User: A proline at the start of a helix marks this site on bacterial dihydrofolate reductase.

The target sequence is: MKISLIAAATENNVIGRDNDLPWKLPDDMKFFVRTTRGHHILTGRKNLESAGVLPKRTNMVLTNKESYEFEGAEVFNSIEDAIQFAKERGEEELMVIGGGVIYEQFMDIADRIYLTRIHTEIEGDTYFPEIDESKWEKVNEEYHPKDERHQWDFTFLTYDKK

The starting minibinder, 66 residues long, is: MLRELREKYKGVSDEDLLKITLKAIKNYKEGKGVSKNEAYTLIFIFMLQFGNPKTTEKLFSEFEKR

Structure prediction before any mutation:
């Protein structure tokens, strides 16, 4: 089973702020939906509570809270149990969807990163971890210029673990 | 706004969310109390929750029409 991170981050690695995301990129959202649909998705508690469950995907939450429950989501207290759950269900690619703490926990065990690099810098409070290019190889790069729907240029990047 | 609108429409069917989103786009264009950001955010909620690519493209096209 492959473990993949999927994120959109600015040049200064911002992935979010407490109020609405400072960007709306339809083609990035389309990519996210297309790439995660039909898979097991893994998120943190704050993301799940903010975004809710996503339909057409198996929603999994990793949390330190022992008695945590959320309707429509499978709850795990350990990375190992979450991975085993997805494997037993025949998952081919477990999609880690954030936030920052969850990305940090999975960086060392993930096989692939789908990163949308947004070509701007903003102030934020949540960050994507730095990608160590001695451990990660960029295997795809698709540049998308800004247009009527997209406020900034962005690039779809794919990294594979060396 | 995304958080607030997702809570407001929690549990709404994909058919009903589509109708709500189309009405919000129309009201935005007619200046009837719906902001650009609100109408646009509803398209993202529809895409994220139910994400039919053809329907999503129609929503963006409708939003962009003059």
């Amino acid at each position: 089973m492959k473990i993949s991170l999927i994120a959109a981050a600015t040049e200064n690695n911002v992935i979010g702020r407490d109020n609405d995301l400072p960007w709306k990129l339809p083609d990035d959202m389309k990519f996210f939906v297309r790439t995660t649909r039909g898979h097991h998705i893994l998120t943190g508690r704050k993301n799940l509570e903010s975004a809710g469950v996503l339909p057409k995907r198996t929603n999994m939450v990793l949390t330190n809270k022992e008695s945590y429950e959320f309707e429509g989501a499978e709850v795990f207290n350990s990375i190992e149990d979450a991975i085993q759950f997805a494997k037993e269900r025949g998952e081919e690619e477990l999609m880690v969807i954030g936030g920052g703490v969850i990305y940090e926990q999975f960086m060392d065990i993930a096989d692939r990163i789908y990163l949308t690099r947004i070509h701007t810098e903003i102030e934020g409070d949540t960050y994507f971890p730095e990608i160590d290019e001695s451990k990660w190889e960029k295997v795809n790069e698709e540049y998308h210029p800004k247009d009527e729907r997209h406020q900034w240029d962005f690039t779809f990047l794919t990294y594979d673990k060396k | 706004m995304l958080r607030e609108l997702r809570e407001k429409y929690k549990g709404v069917s994909d058919e009903d969310l589509l109708k709500i989103t189309l009405k919000a786009i129309k009201n935005y264009k007619e200046g009837k109390g719906v902001s650009k950001n609100e109408a646009y955010t509803l398209i993202f909620i529809f895409m994220l929750q139910f994400g039919n690519p053809k329907t999503t493209e129609k929503l963006f096209s409708e939003f962009e029409k003059r």

How should I read the comparisons?

Advisor: All structures and outcomes here come from a structural model, so they are plausible predictions rather than measurements. Each round alters the best binder so far, called the reference, and is compared with it.

User: Binder E57, in helix 4, forms a salt bridge with target R149. Is E57->W good or bad for binding?

Advisor: Bad, by a large predicted margin. The variant cannot be placed reliably, so its contacts are unknown. Trading a complementary charge for a bulky ring may be the cause.

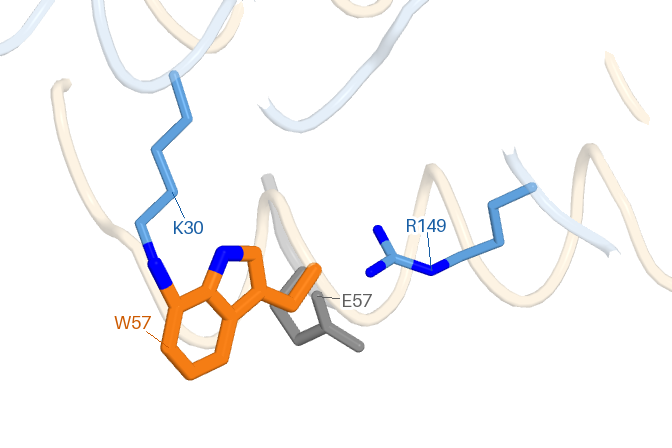
E57->W, with the old side chain gray, the new one orange, and target K30 and R149 blue. Each close-up shows one of several predicted models, with close polar atoms joined by dashes; the text follows the consensus of the predictions, so the two can differ.

User: Further along helix 4, E64 also lies against target R149 in a salt bridge. What does E64->F do?

Advisor: It greatly enhances predicted binding and becomes the reference. F64 touches target P26 as well as R149, probably because a flat ring suits both proline and the hydrocarbon stretch of arginine. The binder also shifts: its L2 and R3 reach target A51, while its F44 leaves target K24 and L25.

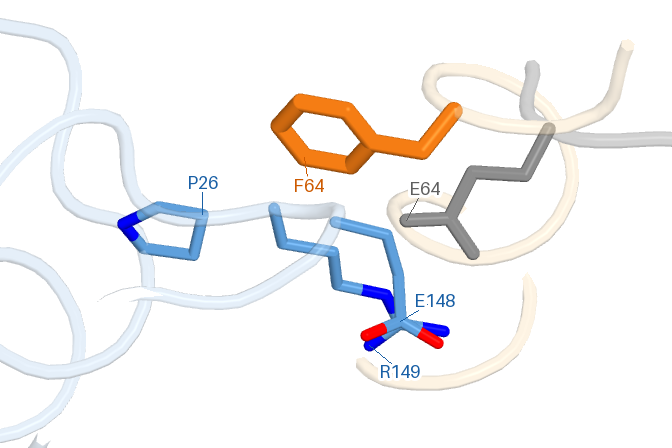
E64->F beside target P26, E148 and R149.

User: Binder loop residue G51 only grazes target R37. Is G51->D an improvement?

Advisor: No, predicted binding is about the same, so G51 stays. Aspartate rests against target R37 but forms no salt bridge, which may be why it adds little.

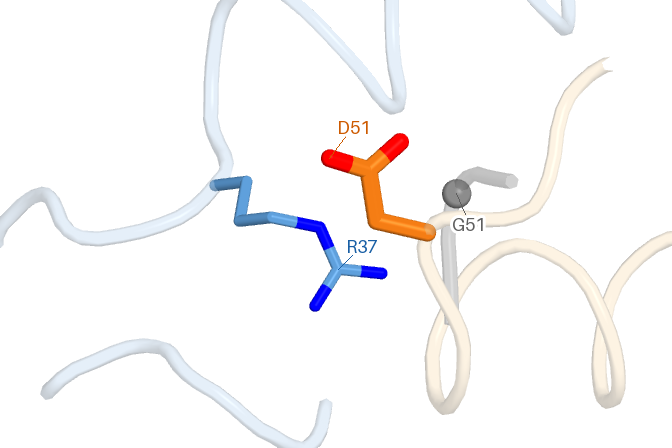
G51->D beside target R37.

User: In binder helix 3, Y40 touches target K24 and M29 and hydrogen-bonds to the L25 backbone, while Q49 has a backbone hydrogen bond with target R37. Good or bad: Y40->W + Q49->M?

Advisor: Neither, as modelled, and the pair is not kept. W40 covers target K24, L25, P26 and M29, and M49 adds target P55. Binder L48 loses target L54 and binder E57 loses target K30, perhaps cancelling those gains.

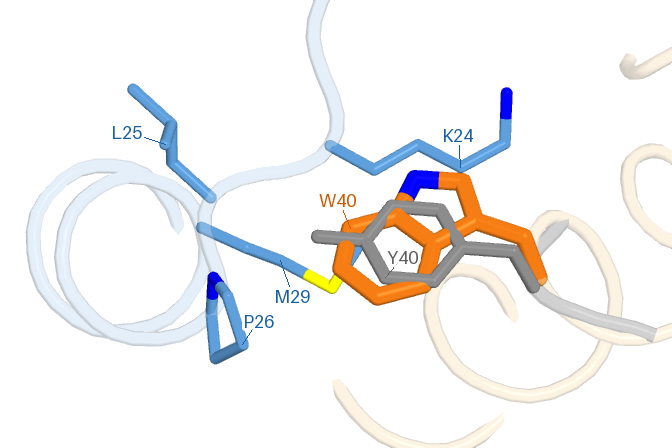
Y40->W with target K24, L25, P26 and M29.

User: Binder F64 sits against target P26 and R149. How does F64->H affect binding?

Advisor: It severely impairs predicted binding. Histidine keeps R149 but loses P26, and binder L48 and Q49 lose their backbone bonds with target R37. The smaller, more polar ring seems a poor cover for proline.

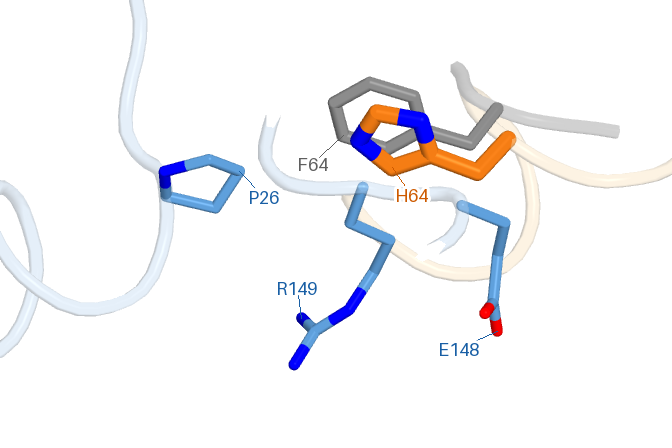
F64->H with target P26, E148 and R149.

User: F60, in binder helix 4, touches target P26 and K30. Does F60->M improve on it?

Advisor: No, it is a predicted regression. Methionine retains only P26, suggesting that a narrow, flexible chain cannot span the surface the ring covers.

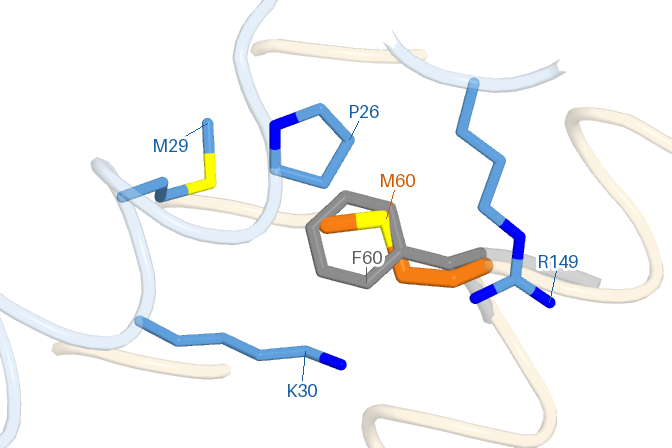
F60->M near target P26, M29, K30 and R149.

User: In this reference, binder E57 pairs with both target K30 and R149. Is E57->D good or bad?

Advisor: Bad, according to the prediction, so E57 stays. Aspartate keeps only the K30 salt bridge. Its charge is the same, but it is probably too short to reach both partners.

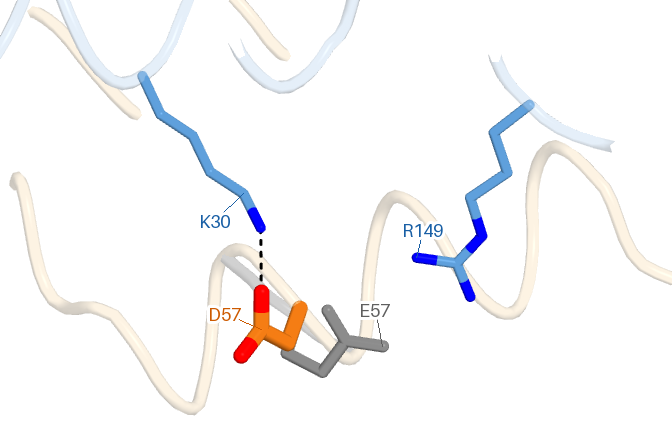
E57->D with target K30 and R149.

User: R6, in binder helix 1, touches target V53 and hydrogen-bonds to its backbone. Binder Y40 still contacts target K24, L25 and M29. What does R6->Q + Y40->W do?

Advisor: It enhances predicted binding, and both substitutions join F64 in the reference. Q6 bonds to the target backbone at A51 and V53, W40 spreads across target K24, L25, P26 and M29, and binder R3 gains backbone bonds with target S50 and A51. A better-seated helix 1 and a broader ring may both help, but neither substitution is tested alone.

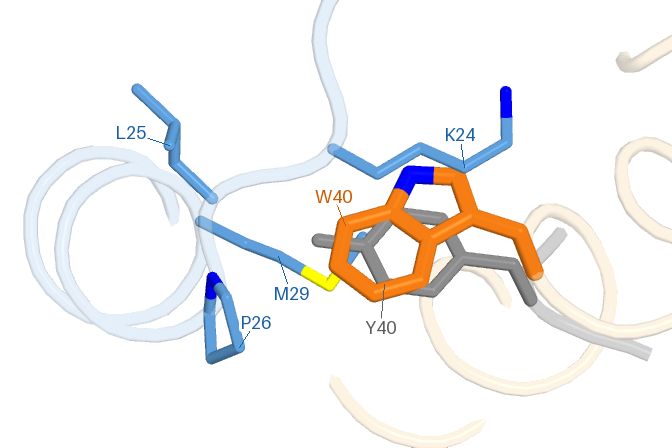
Y40->W beside target K24, L25, P26 and M29.

User: Binder Q49 has its backbone bond with target R37 and touches P55, while binder F64 covers target P26 and R149. Is Q49->E + F64->R an improvement?

Advisor: No, a large regression is predicted. E49 keeps its contacts and adds a salt bridge with target K56, but R64 merely brushes target E148. Losing the ring's packing is the likelier cause, though the effects are not separated.

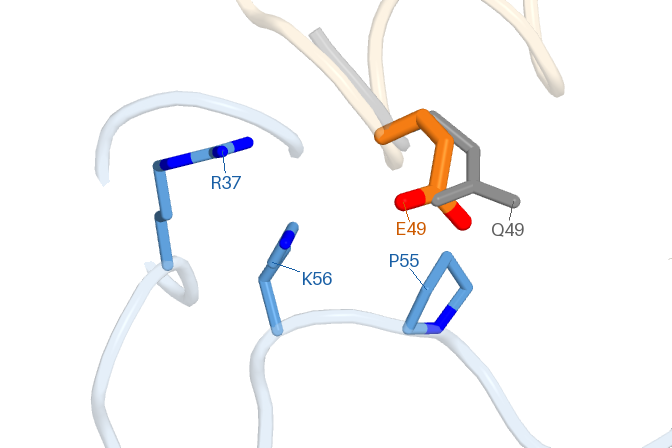
Q49->E with target R37, P55 and K56.

User: L48, in binder helix 3, nestles against target L54 and P55, with backbone bonds to target R37 and R57. Good or bad: L48->Q?

Advisor: Bad for predicted binding. Glutamine still contacts target R37, P55 and R57 but loses L54. A polar amide is presumably a poorer neighbour for that nonpolar side chain.

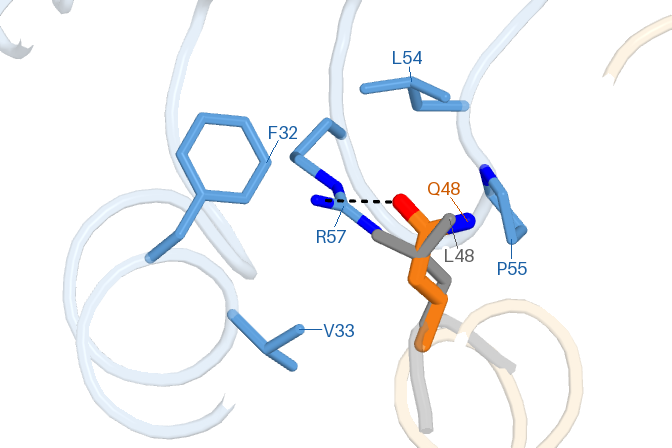
L48->Q among target F32, V33, L54, P55 and R57.

User: F44, in binder helix 3, meets target M29, F32 and V33, and binder F64 meets target P26 and R149. Explain what F44->Y + F64->L does.

Advisor: It sharply impairs predicted binding, leaving no dependable arrangement to inspect. A hydroxyl in a nonpolar patch, the loss of the ring at binder position 64, or both could be responsible.

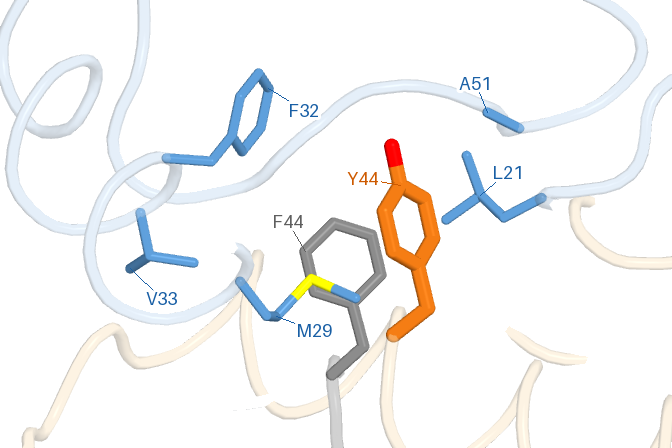
F44->Y near target M29, F32 and V33.

User: Binder E57 now pairs only with target R149. Is E57->D an improvement on this reference?

Advisor: No, modelled binding is neither better nor worse, and E57 remains. Aspartate pairs with target K30 instead. Here it exchanges a partner, whereas earlier it simply lost one, which may explain the different outcomes.

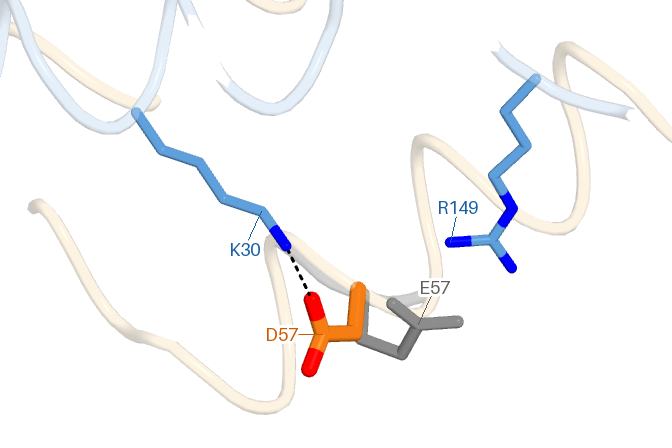
E57->D beside target K30 and R149.

User: F50, at the end of binder helix 3, hardly reaches target R37. Is F50->Q good or bad?

Advisor: Neither, in the prediction, so F50 stays. Glutamine also just skims R37, suggesting this side chain matters little to the interface. Binder L48 loses target L54 without evident cost, so that contact alone may not explain the L48->Q result.

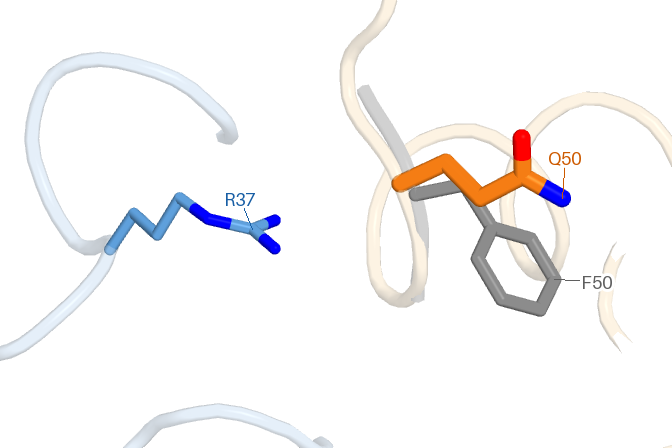
F50->Q beside target R37.

User: R3, in binder helix 1, bonds to the target backbone at E49, S50 and A51 and touches A51, G52 and F70. Binder F60 covers target P26, M29 and K30. What does R3->H + F60->D do?

Advisor: It greatly weakens predicted binding. H3 preserves the contacts of R3. D60 forms salt bridges with target K30 and R149 but loses P26 and M29 and approaches the like-charged D27, while binder E57 loses its bridge. That points to D60, without isolating it.

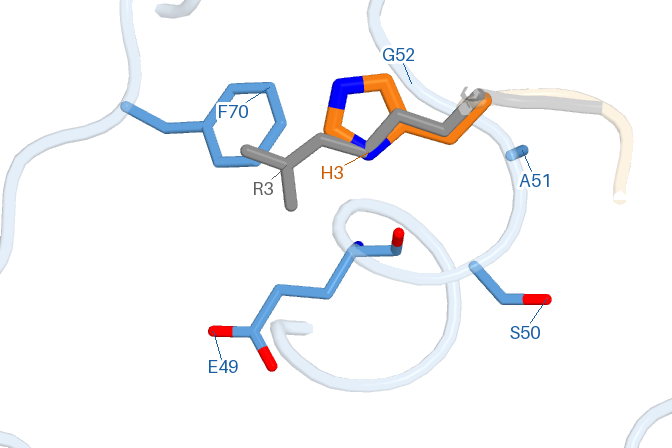
R3->H with target E49, S50, A51, G52 and F70.

User: In binder helix 3, N37 lightly brushes target D20 and K24, and M47 lies across target M29, K30 and V33. Does N37->L + M47->R improve binding?

Advisor: No, it is predicted to be far worse, with no trustworthy placement. Arginine may fit poorly on a largely nonpolar patch beside the positive target K30, but N37->L could contribute too.

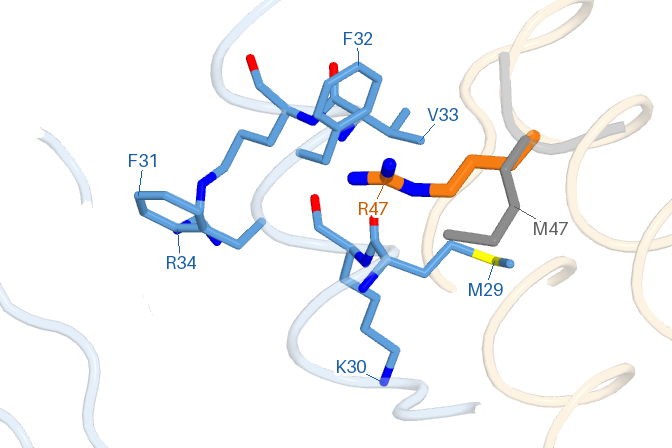
M47->R laid onto the reference's pose, near target M29, K30, V33 and R34.

User: Binder Q6 hydrogen-bonds to the target backbone at A51 and V53. Good or bad: Q6->L?

Advisor: Neither, as computed, and Q6 is retained. Leucine gives up those bonds and leans on target P55, so nonpolar contact may compensate.

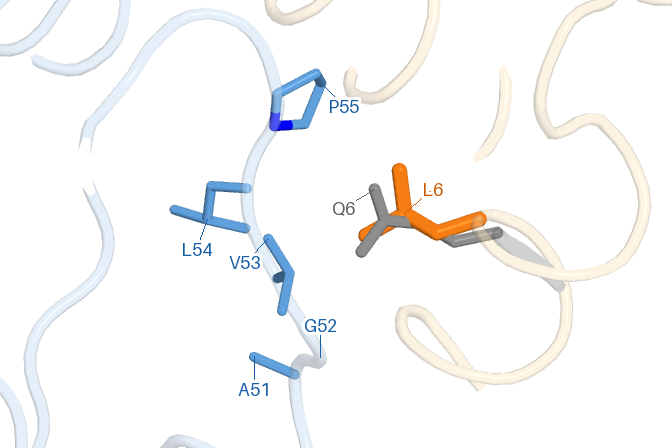
Q6->L near target A51, V53 and P55.

User: Binder Q49 still touches target P55 and has its backbone bond with R37. What does Q49->R do?

Advisor: It leaves predicted binding essentially unchanged. Arginine keeps both contacts, which apparently do not depend on glutamine's amide.

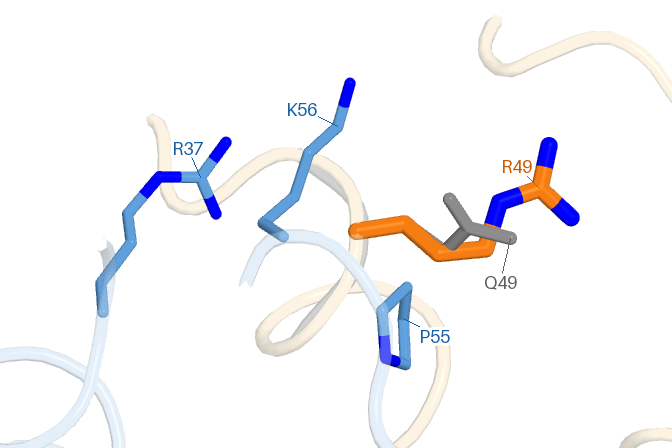
Q49->R with target R37, P55 and K56.

User: Starting from those same contacts, is Q49->W an improvement?

Advisor: No, expected binding is about level, so Q49 stays. Tryptophan touches target P55 but loses the R37 bond, and binder L48 slips off P55. The contacts do not explain why these losses cost so little.

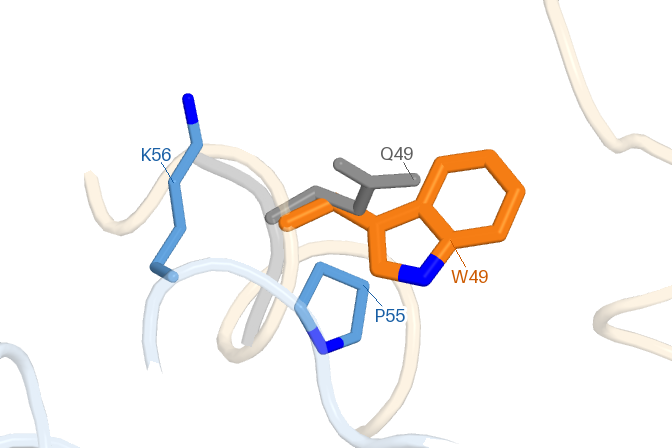
Q49->W beside target P55 and K56.

User: Binder W40 spans target K24, L25, P26 and M29, and binder F64 touches target P26 and R149. Good or bad: W40->Y + F64->L?

Advisor: Bad, with a large predicted loss. Y40 touches target K24 and M29 and bonds to the L25 backbone, while L64 keeps only target R149. Both lose target P26, a plausible cause, though their shares are unknown.

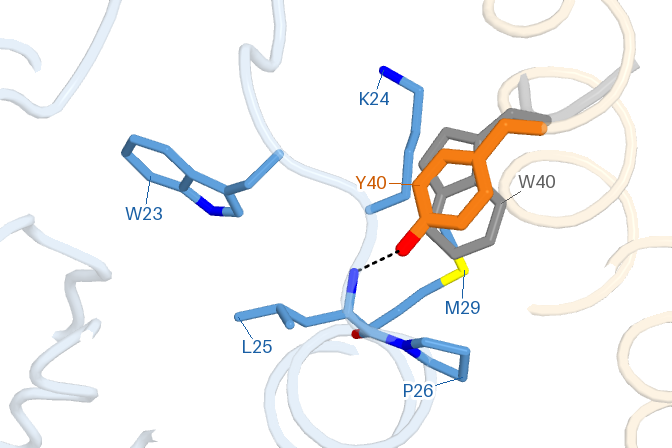
W40->Y near target K24, L25, P26 and M29.

User: Which design ranks highest overall?

Advisor: The one carrying R6->Q + Y40->W + E64->F, which is predicted to bind far better than the start and has a confidently modelled interface.

Its sequence is: MLRELQEKYKGVSDEDLLKITLKAIKNYKEGKGVSKNEAWTLIFIFMLQFGNPKTTEKLFSEFFKR

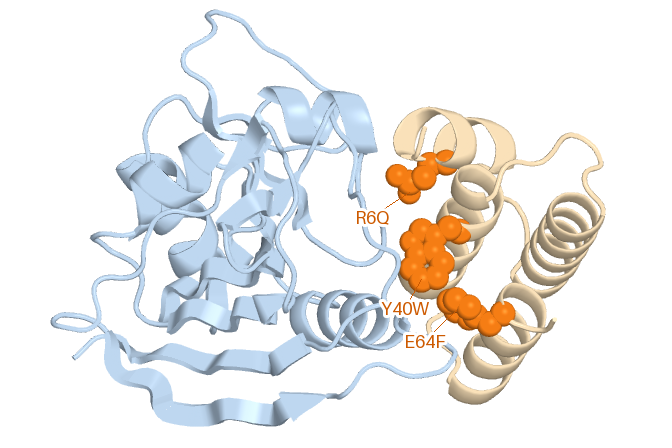
The final complex, with the target pale blue, the binder pale orange, and side chains that differ from the start as orange spheres.

User: What does this target want from a binder?

Advisor: The predictions favor aromatic rings around target P26, supplied by binder F64, F60 and W40. The evidence is strongest for F64, while W40 is only tested alongside other substitutions. They also favor nonpolar side chains along binder helix 3: L48 against target L54 and P55 and, less certainly, F44 and M47 against target M29 and V33.

Binder position 57 prefers an acid near target K30 and R149, with glutamate the safer length. Helix 1 contributes hydrogen bonds to the target backbone around A51, and binder positions 6, 49, 50 and 51 tolerate some variety.

The predictions argue against replacing the rings at binder positions 60 and 64, putting polar groups into the nonpolar face of helix 3, or placing tryptophan at position 57. New salt bridges do not rescue the variants that give up aromatic contact with target P26.